Mutating a minibinder against a bacterial Knr4/Smi1-like protein

The binder covered a mixed surface on its target, a bacterial Knr4/Smi1-like domain-containing protein: a loop presenting proline and phenylalanine, a hydrophobic helical patch and several acidic side chains.

Target sequence: MTNWVDGAIDDPRPASDTAVRQAEDELEVSLPSEFLAVARVHQGAAPVPAGIDLPNGFSTAVDHLLHFEDSPFVSNIVAAIFPLLDVLDEGIIPFAADVGGDFFCFDYRADTNHPSIAFWSVDWGVVPLAPNFATFLDMLRA

Starting 65-residue minibinder: MRREREELLARIAEGEERLEDIYREAKERTGRGSYEDAMSESDVEEFLEVFQEMRQILKEIRKLR

Backbone model:
Amino acid sequence: MTNWVDGAIDDPRPASDTAVRQAEDELEVSLPSEFLAVARVHQGAAPVPAGIDLPNGFSTAVDHLLHFEDSPFVSNIVAAIFPLLDVLDEGIIPFAADVGGDFFCFDYRADTNHPSIAFWSVDWGVVPLAPNFATFLDMLRA
Amino acid sequence: MRREREELLARIAEGEERLEDIYREAKERTGRGSYEDAMSESDVEEFLEVFQEMRQILKEIRKLR
Repeated sequence: MTNWVDGAIDDPRPASDTAVRQAEDELEVSLPSEFLAVARVHQGAAPVPAGIDLPNGFSTAVDHLLHFEDSPFVSNIVAAIFPLLDVLDEGIIPFAADVGGDFFCFDYRADTNHPSIAFWSVDWGVVPLAPNFATFLDMLRA
Repeated sequence: MRREREELLARIAEGEERLEDIYREAKERTGRGSYEDAMSESDVEEFLEVFQEMRQILKEIRKLR
């Protein structure tokens, strides 16, 4: 069971349907319903527990889910694409930041309706983690 | 042609630098430790204008596929 705590914005507002649809249109994907059930209600939240072991032997932690809000005070999910446009394959969509400034991503490349979960870093590129968001959450530990 | 895409990517990179400048200048101007405390209403407005331009450029990049 994953608990969620507020991130940079205390008591954030739920994302509107319009904000979610705009993000999906601009990202050219349909975001998983399991992710939206958390992310649009707990914008920018951090999971507890947050730690995760990567298959390459390193560990990191989820710092926060990306926001749908257009604000300089939060990490917007569309804004996360901008610095990565030249290096990130199409179909790899960040949805959360790790504590090191890298990203957990949905990977739509094999199935546009059922993305897997990967970690992306400048050092390692795309590192597969889990077949879906629910399984990814089950991997989190203290 | 990759030349059009490269020009649009360069404009995105310029936008990113401008956003970072807004944050940095606000912190330098106020001495505050967080961007929320440092940024004025006009800083936020400028940030949002730059962000909206970058979203428009993303749409143009998508059209080149």

The binder met this surface with two helices and the loop between them. Each mutant was made from the incumbent, the best design so far. All structures and binding changes were predicted by computer, and none was measured in the lab.

Introduced into the starting design, M54R+R55F produced a large loss in predicted binding. On the binder's second helix, M54 had rested on target F82, while R55 had formed salt bridges with target E26 and D70. The mutant could not be placed reliably, perhaps because phenylalanine cannot pair with those acids.

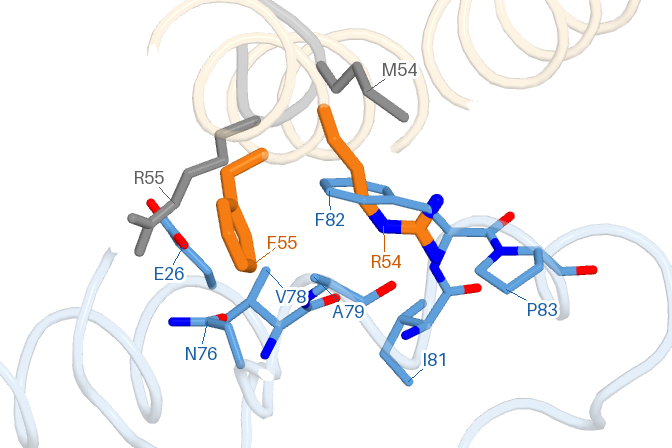
R55F and M54R overlaid on the earlier pose near target E26 and F82, with old side chains gray, new ones orange and target residues blue. In every panel, a dashed line is a polar contact in that particular model; the text counts only contacts that most of the models share.

With E36W+R62K, the binder was expected to bind about as tightly as before. The loop tryptophan kept the contact with target F73 and reached target I9. Lysine preserved the second helix's salt bridge to target E28 and also touched L27. The added contacts brought no evident benefit.

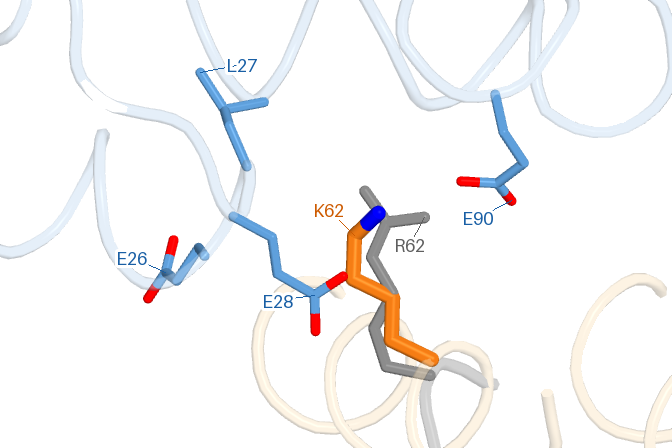
R62K beside target L27 and E28.

As a result of L48I+R55M, predicted affinity decreased. On the second helix, isoleucine only grazed target D70, where leucine had packed. Methionine lay against target E26 and V78 but, being neutral, could not replace arginine's salt bridges, a likely cost.

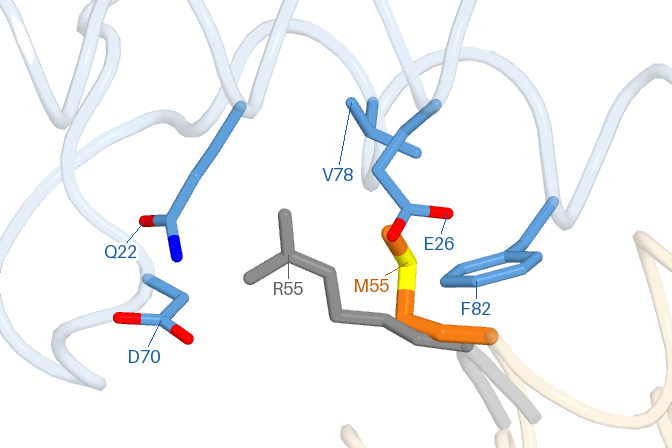
R55M among target E26, D70 and V78.

The prediction for R55H+R65E was a steep decline from the incumbent. No dependable binding arrangement emerged. Histidine is short and mostly neutral, a poor partner for target E26 and D70, while glutamate reversed the terminal charge that had paired with target E28.

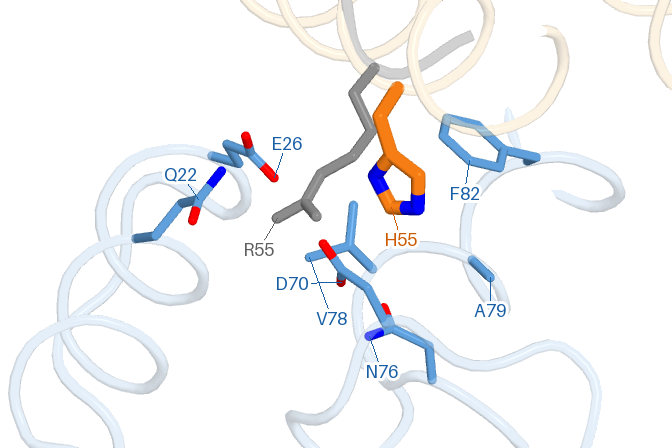
R55H overlaid on the earlier pose near target E26 and D70.

Against the target, the Y35L+M54I mutant was predicted to perform worse than the incumbent. The loop leucine packed against target F73, which tyrosine had only brushed. Isoleucine stayed on target F82, now joined by binder R55. These contacts did not explain the loss.

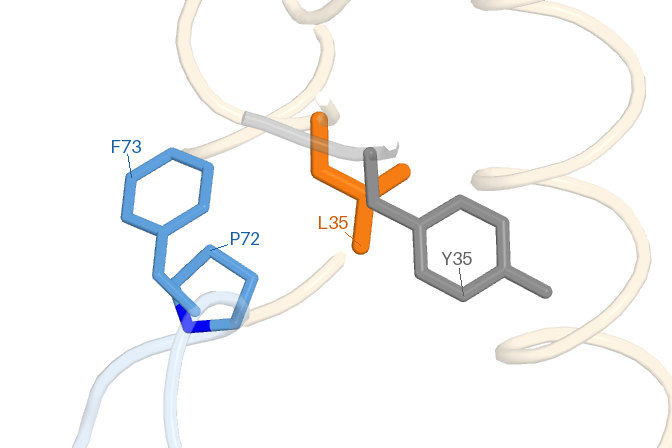
Y35L beside target P72 and F73.

Y23E+R65H pushed modelled binding downward. On the first helix, Y23 had lain against target P72 and hydrogen bonded to its backbone, whereas glutamate made no lasting contact. Histidine barely reached target E90, and neither it nor binder R62 bridged to target E28. Either mutation could have been responsible.

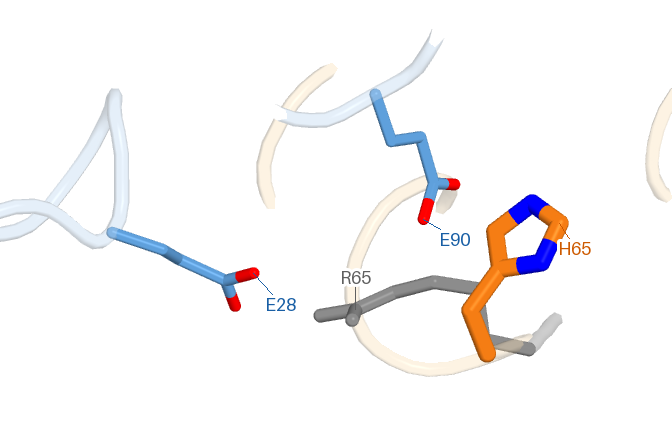
R65H near target E28 and E90.

Introduced into the incumbent, E16R+L48F produced a loss in predicted binding. Arginine on the first helix kept target F82 and added P83. Phenylalanine spread from target D70 to S71 and P72, while binder V44 lost target F73. The extra bulk may have unsettled the fit along the target's loop.

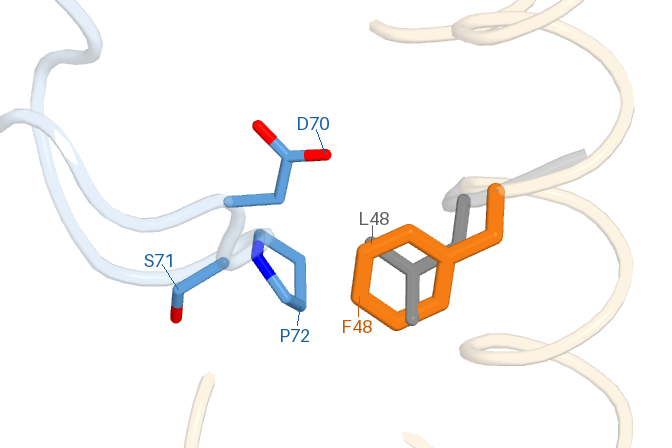
L48F beside target D70, S71 and P72.

With M54L+R55Y, the binder was expected to bind far less tightly. The model found no convincing placement. Leucine was a mild change opposite target F82, so suspicion fell more on tyrosine, which removed the positive charge facing target E26 and D70.

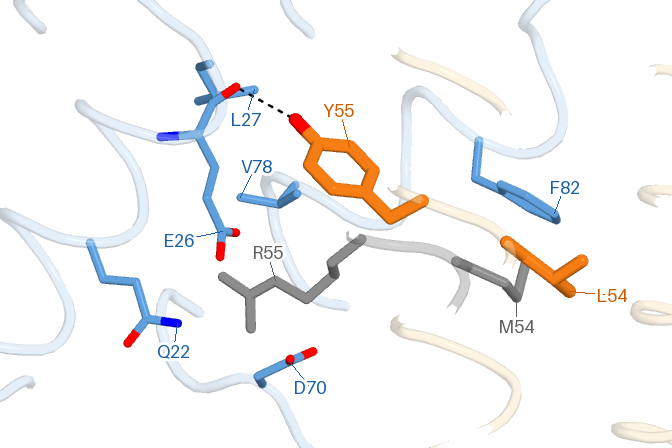
R55Y and M54L near target E26, D70 and F82.

After L9V+I12V, predicted affinity roughly held. On the first helix, V12 still reached target F82 and L85, but V9 gave up target L85 and only skimmed D86. Binder L58 also lost target L85, suggesting some tolerance for looser packing there.

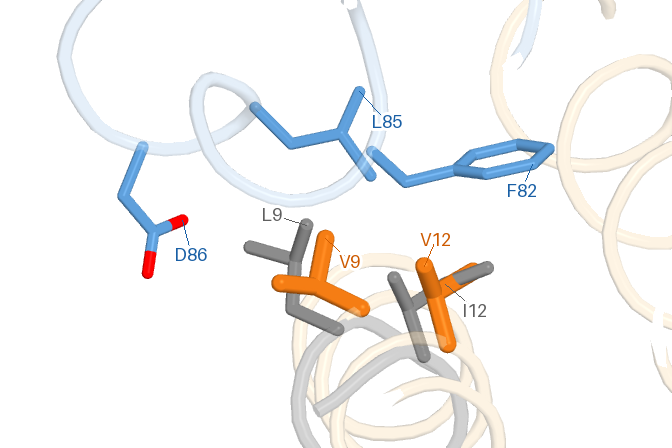
I12V and L9V near target F82, L85 and D86.

For M39V+R65Q, the computed result was a sharp fall from the incumbent. The shorter loop valine kept target F73 but lost P72, against which binder Y23 also stopped packing. Neutral glutamine forfeited the terminal salt bridge to target E28. Both losses plausibly contributed.

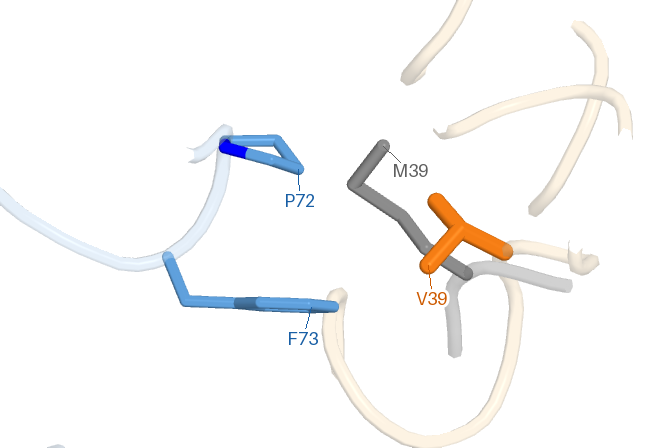
M39V beside target P72 and F73.

The L9P+L48A mutant performed far worse than the incumbent in the prediction. The leucines had touched target L85 and D70, respectively, and their replacements yielded no trustworthy complex. Proline may have disrupted the first helix, while alanine offered little surface for packing.

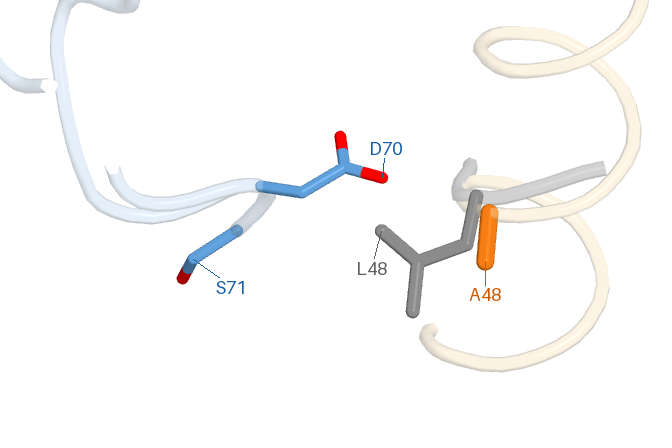
L48A near target D70 and S71.

R5V+F51L drove predicted binding down. Valine lost the first helix's faint touch from position 5 to target L85. On the second helix, leucine retained target D70 and F82 but not N76 or A79. Binder R65 also lost its salt bridge to target E28, so the cost may have been indirect.

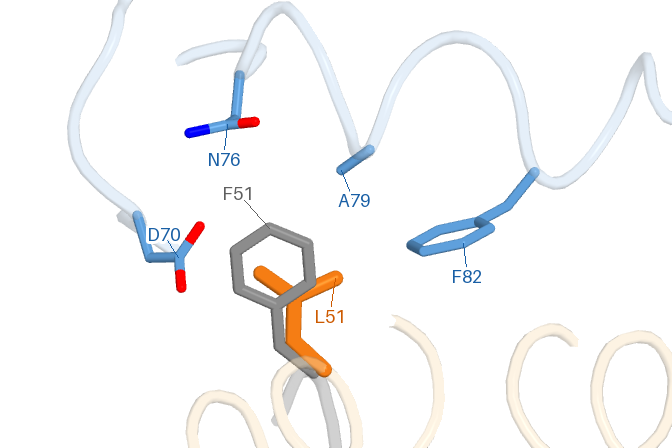
F51L among target D70, N76, A79 and F82.

Introduced into the incumbent, E36R+V44I produced essentially no net change in predicted binding. Position 36 touched target F73 with either charge, suggesting that charge mattered little there. On the second helix, isoleucine covered target P72 and F73 as valine had.

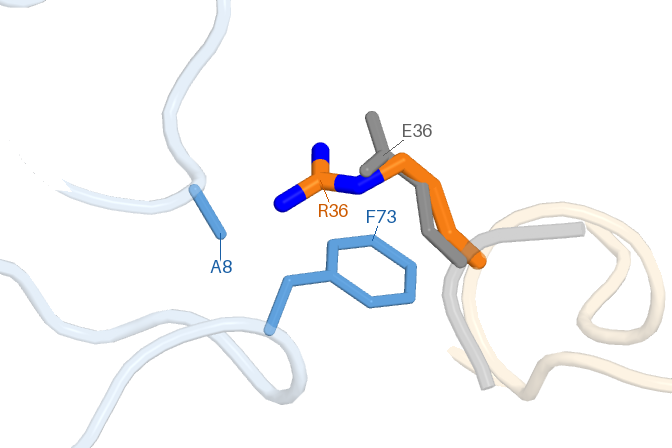
E36R near target A8 and F73.

With M1S+E16L, the binder was expected to bind more tightly, and this mutant became the incumbent. Position 1 made no stable contact before or after, whereas leucine kept target F82 and added P83. Arginine had reached the same pair in a losing mutant, so a nonpolar side chain probably suited these rings better, although neither was tested alone.

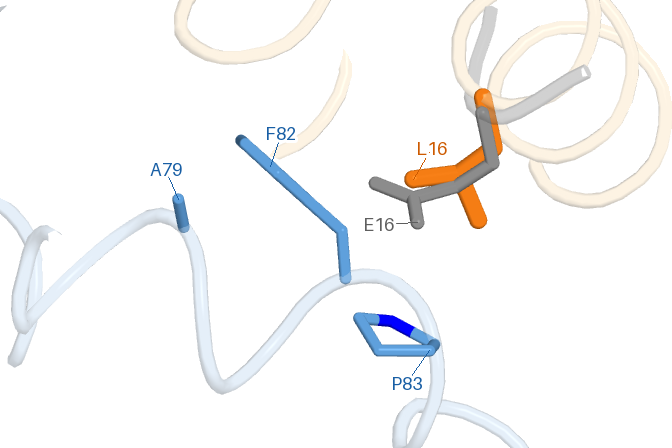
E16L beside target A79, F82 and P83.

As a result of I12M+F47W, predicted affinity increased, and both mutations were carried forward. Flexible methionine retained target F82 and L85. On the second helix, tryptophan's larger ring extended from target P72 to S71. Binder K59 gained a salt bridge to target E26, although binder M39 lost target F73. Broader packing and the new charge pair may both have helped.

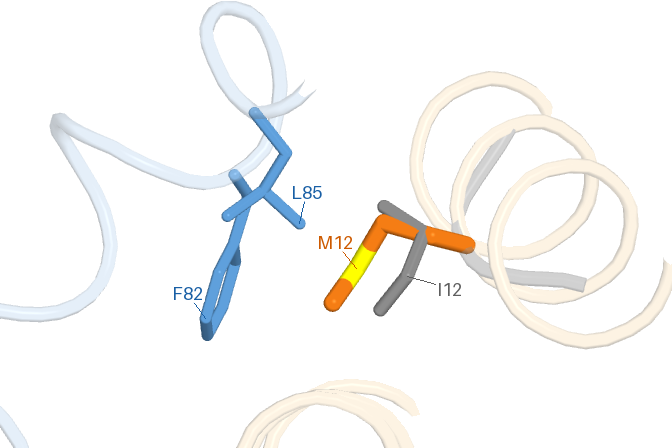
I12M beside target F82 and L85.

The prediction for F51D+R62F was an improvement over the incumbent, which it replaced. F62 exchanged a salt bridge to target E28 for packing against target L27 and E28. D51 abandoned the old ring's contacts and sat near the like charge of target D70, normally unfavorable, while binder L48 and Q52 lost hold of that residue. However, binder R55 gained a hydrogen bond to target N76 and packing against V78 and F82. This closer fit or the new phenylalanine may have outweighed the repulsion.

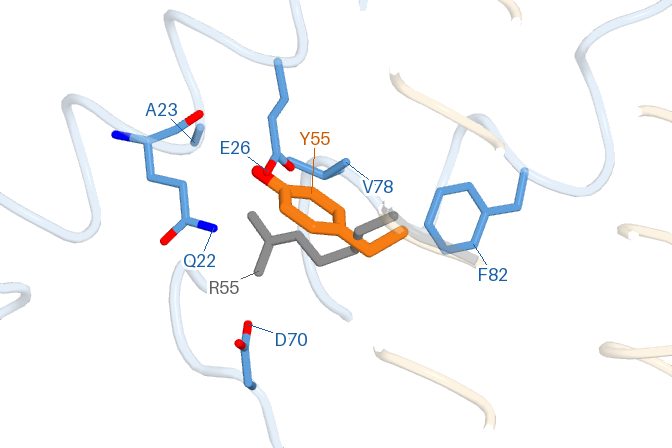
R55Y overlaid on the earlier pose near target E26 and D70.

That mutant had been preceded by E36L+R55Y, made from the incumbent carrying I12M+F47W and predicted to bind far worse than it. No reliable complex formed. Position 36 had tolerated other residues against target F73, so the loss of binder R55's salt bridges to target E26 and D70 was the likelier cause.

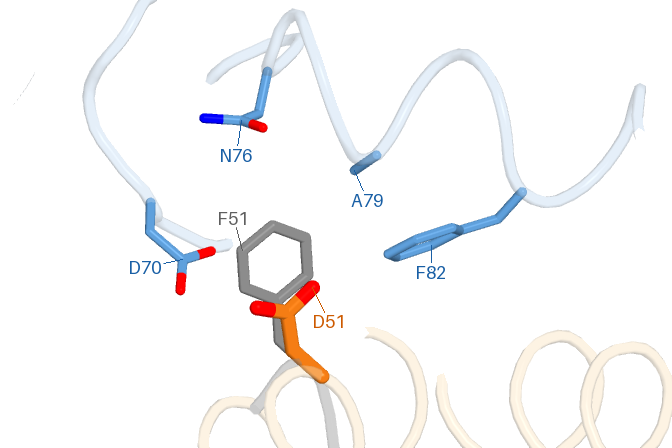
F51D among target D70, N76, A79 and F82.

Added to the incumbent carrying F51D+R62F, W47L+R65D pushed modelled binding sharply downward. Leucine kept target P72 but lost S71, and binder Y23 and Y35 stopped packing against the same loop. Aspartate made no lasting contact where arginine had met target E28 and E90, consistent with acidic groups repelling one another.

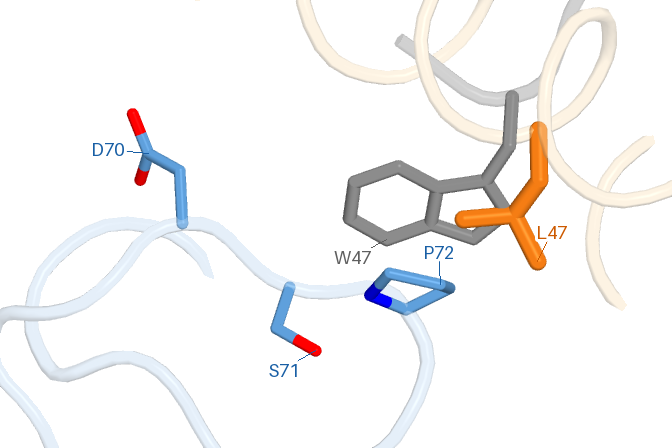
W47L near target D70, S71 and P72.

The best design carried M1S+I12M+E16L+F47W+F51D+R62F. It was predicted to bind far better than the start, with a confidently modelled interface.

Final sequence: SRREREELLARMAEGLERLEDIYREAKERTGRGSYEDAMSESDVEEWLEVDQEMRQILKEIFKLR

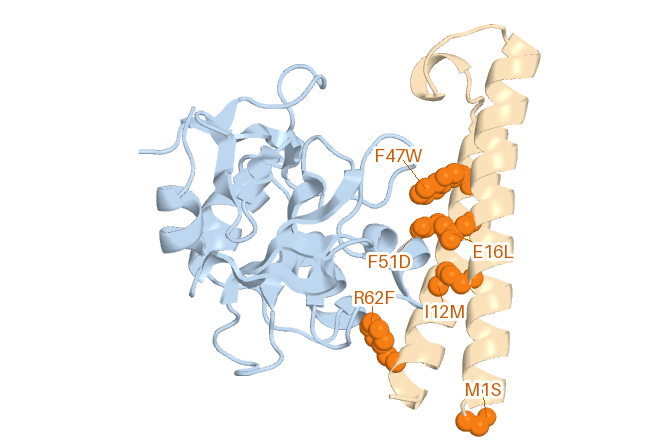
The final complex, with the target pale blue, the binder pale orange and side chains changed from the start as orange spheres.

For this target, the predictions favored arginine at binder position 55, facing target E26 and D70, and at position 65, facing target E28. Every mutant replacing either fared worse, though each carried a second mutation. They also favored nonpolar binder residues M12, L16, M54 and L58 over the patch formed by target F82, P83 and L85, and aromatic or hydrophobic binder residues Y23, M39, V44 and W47 around target P72 and F73. Binder D51 and F62 were supported only as a pair, while position 36 accepted varied chemistry. The changes to avoid, by these predictions, were rings at binder position 55, acidic or neutral residues at 65, shorter side chains at 23, 39 or 47, and probably proline within the first helix.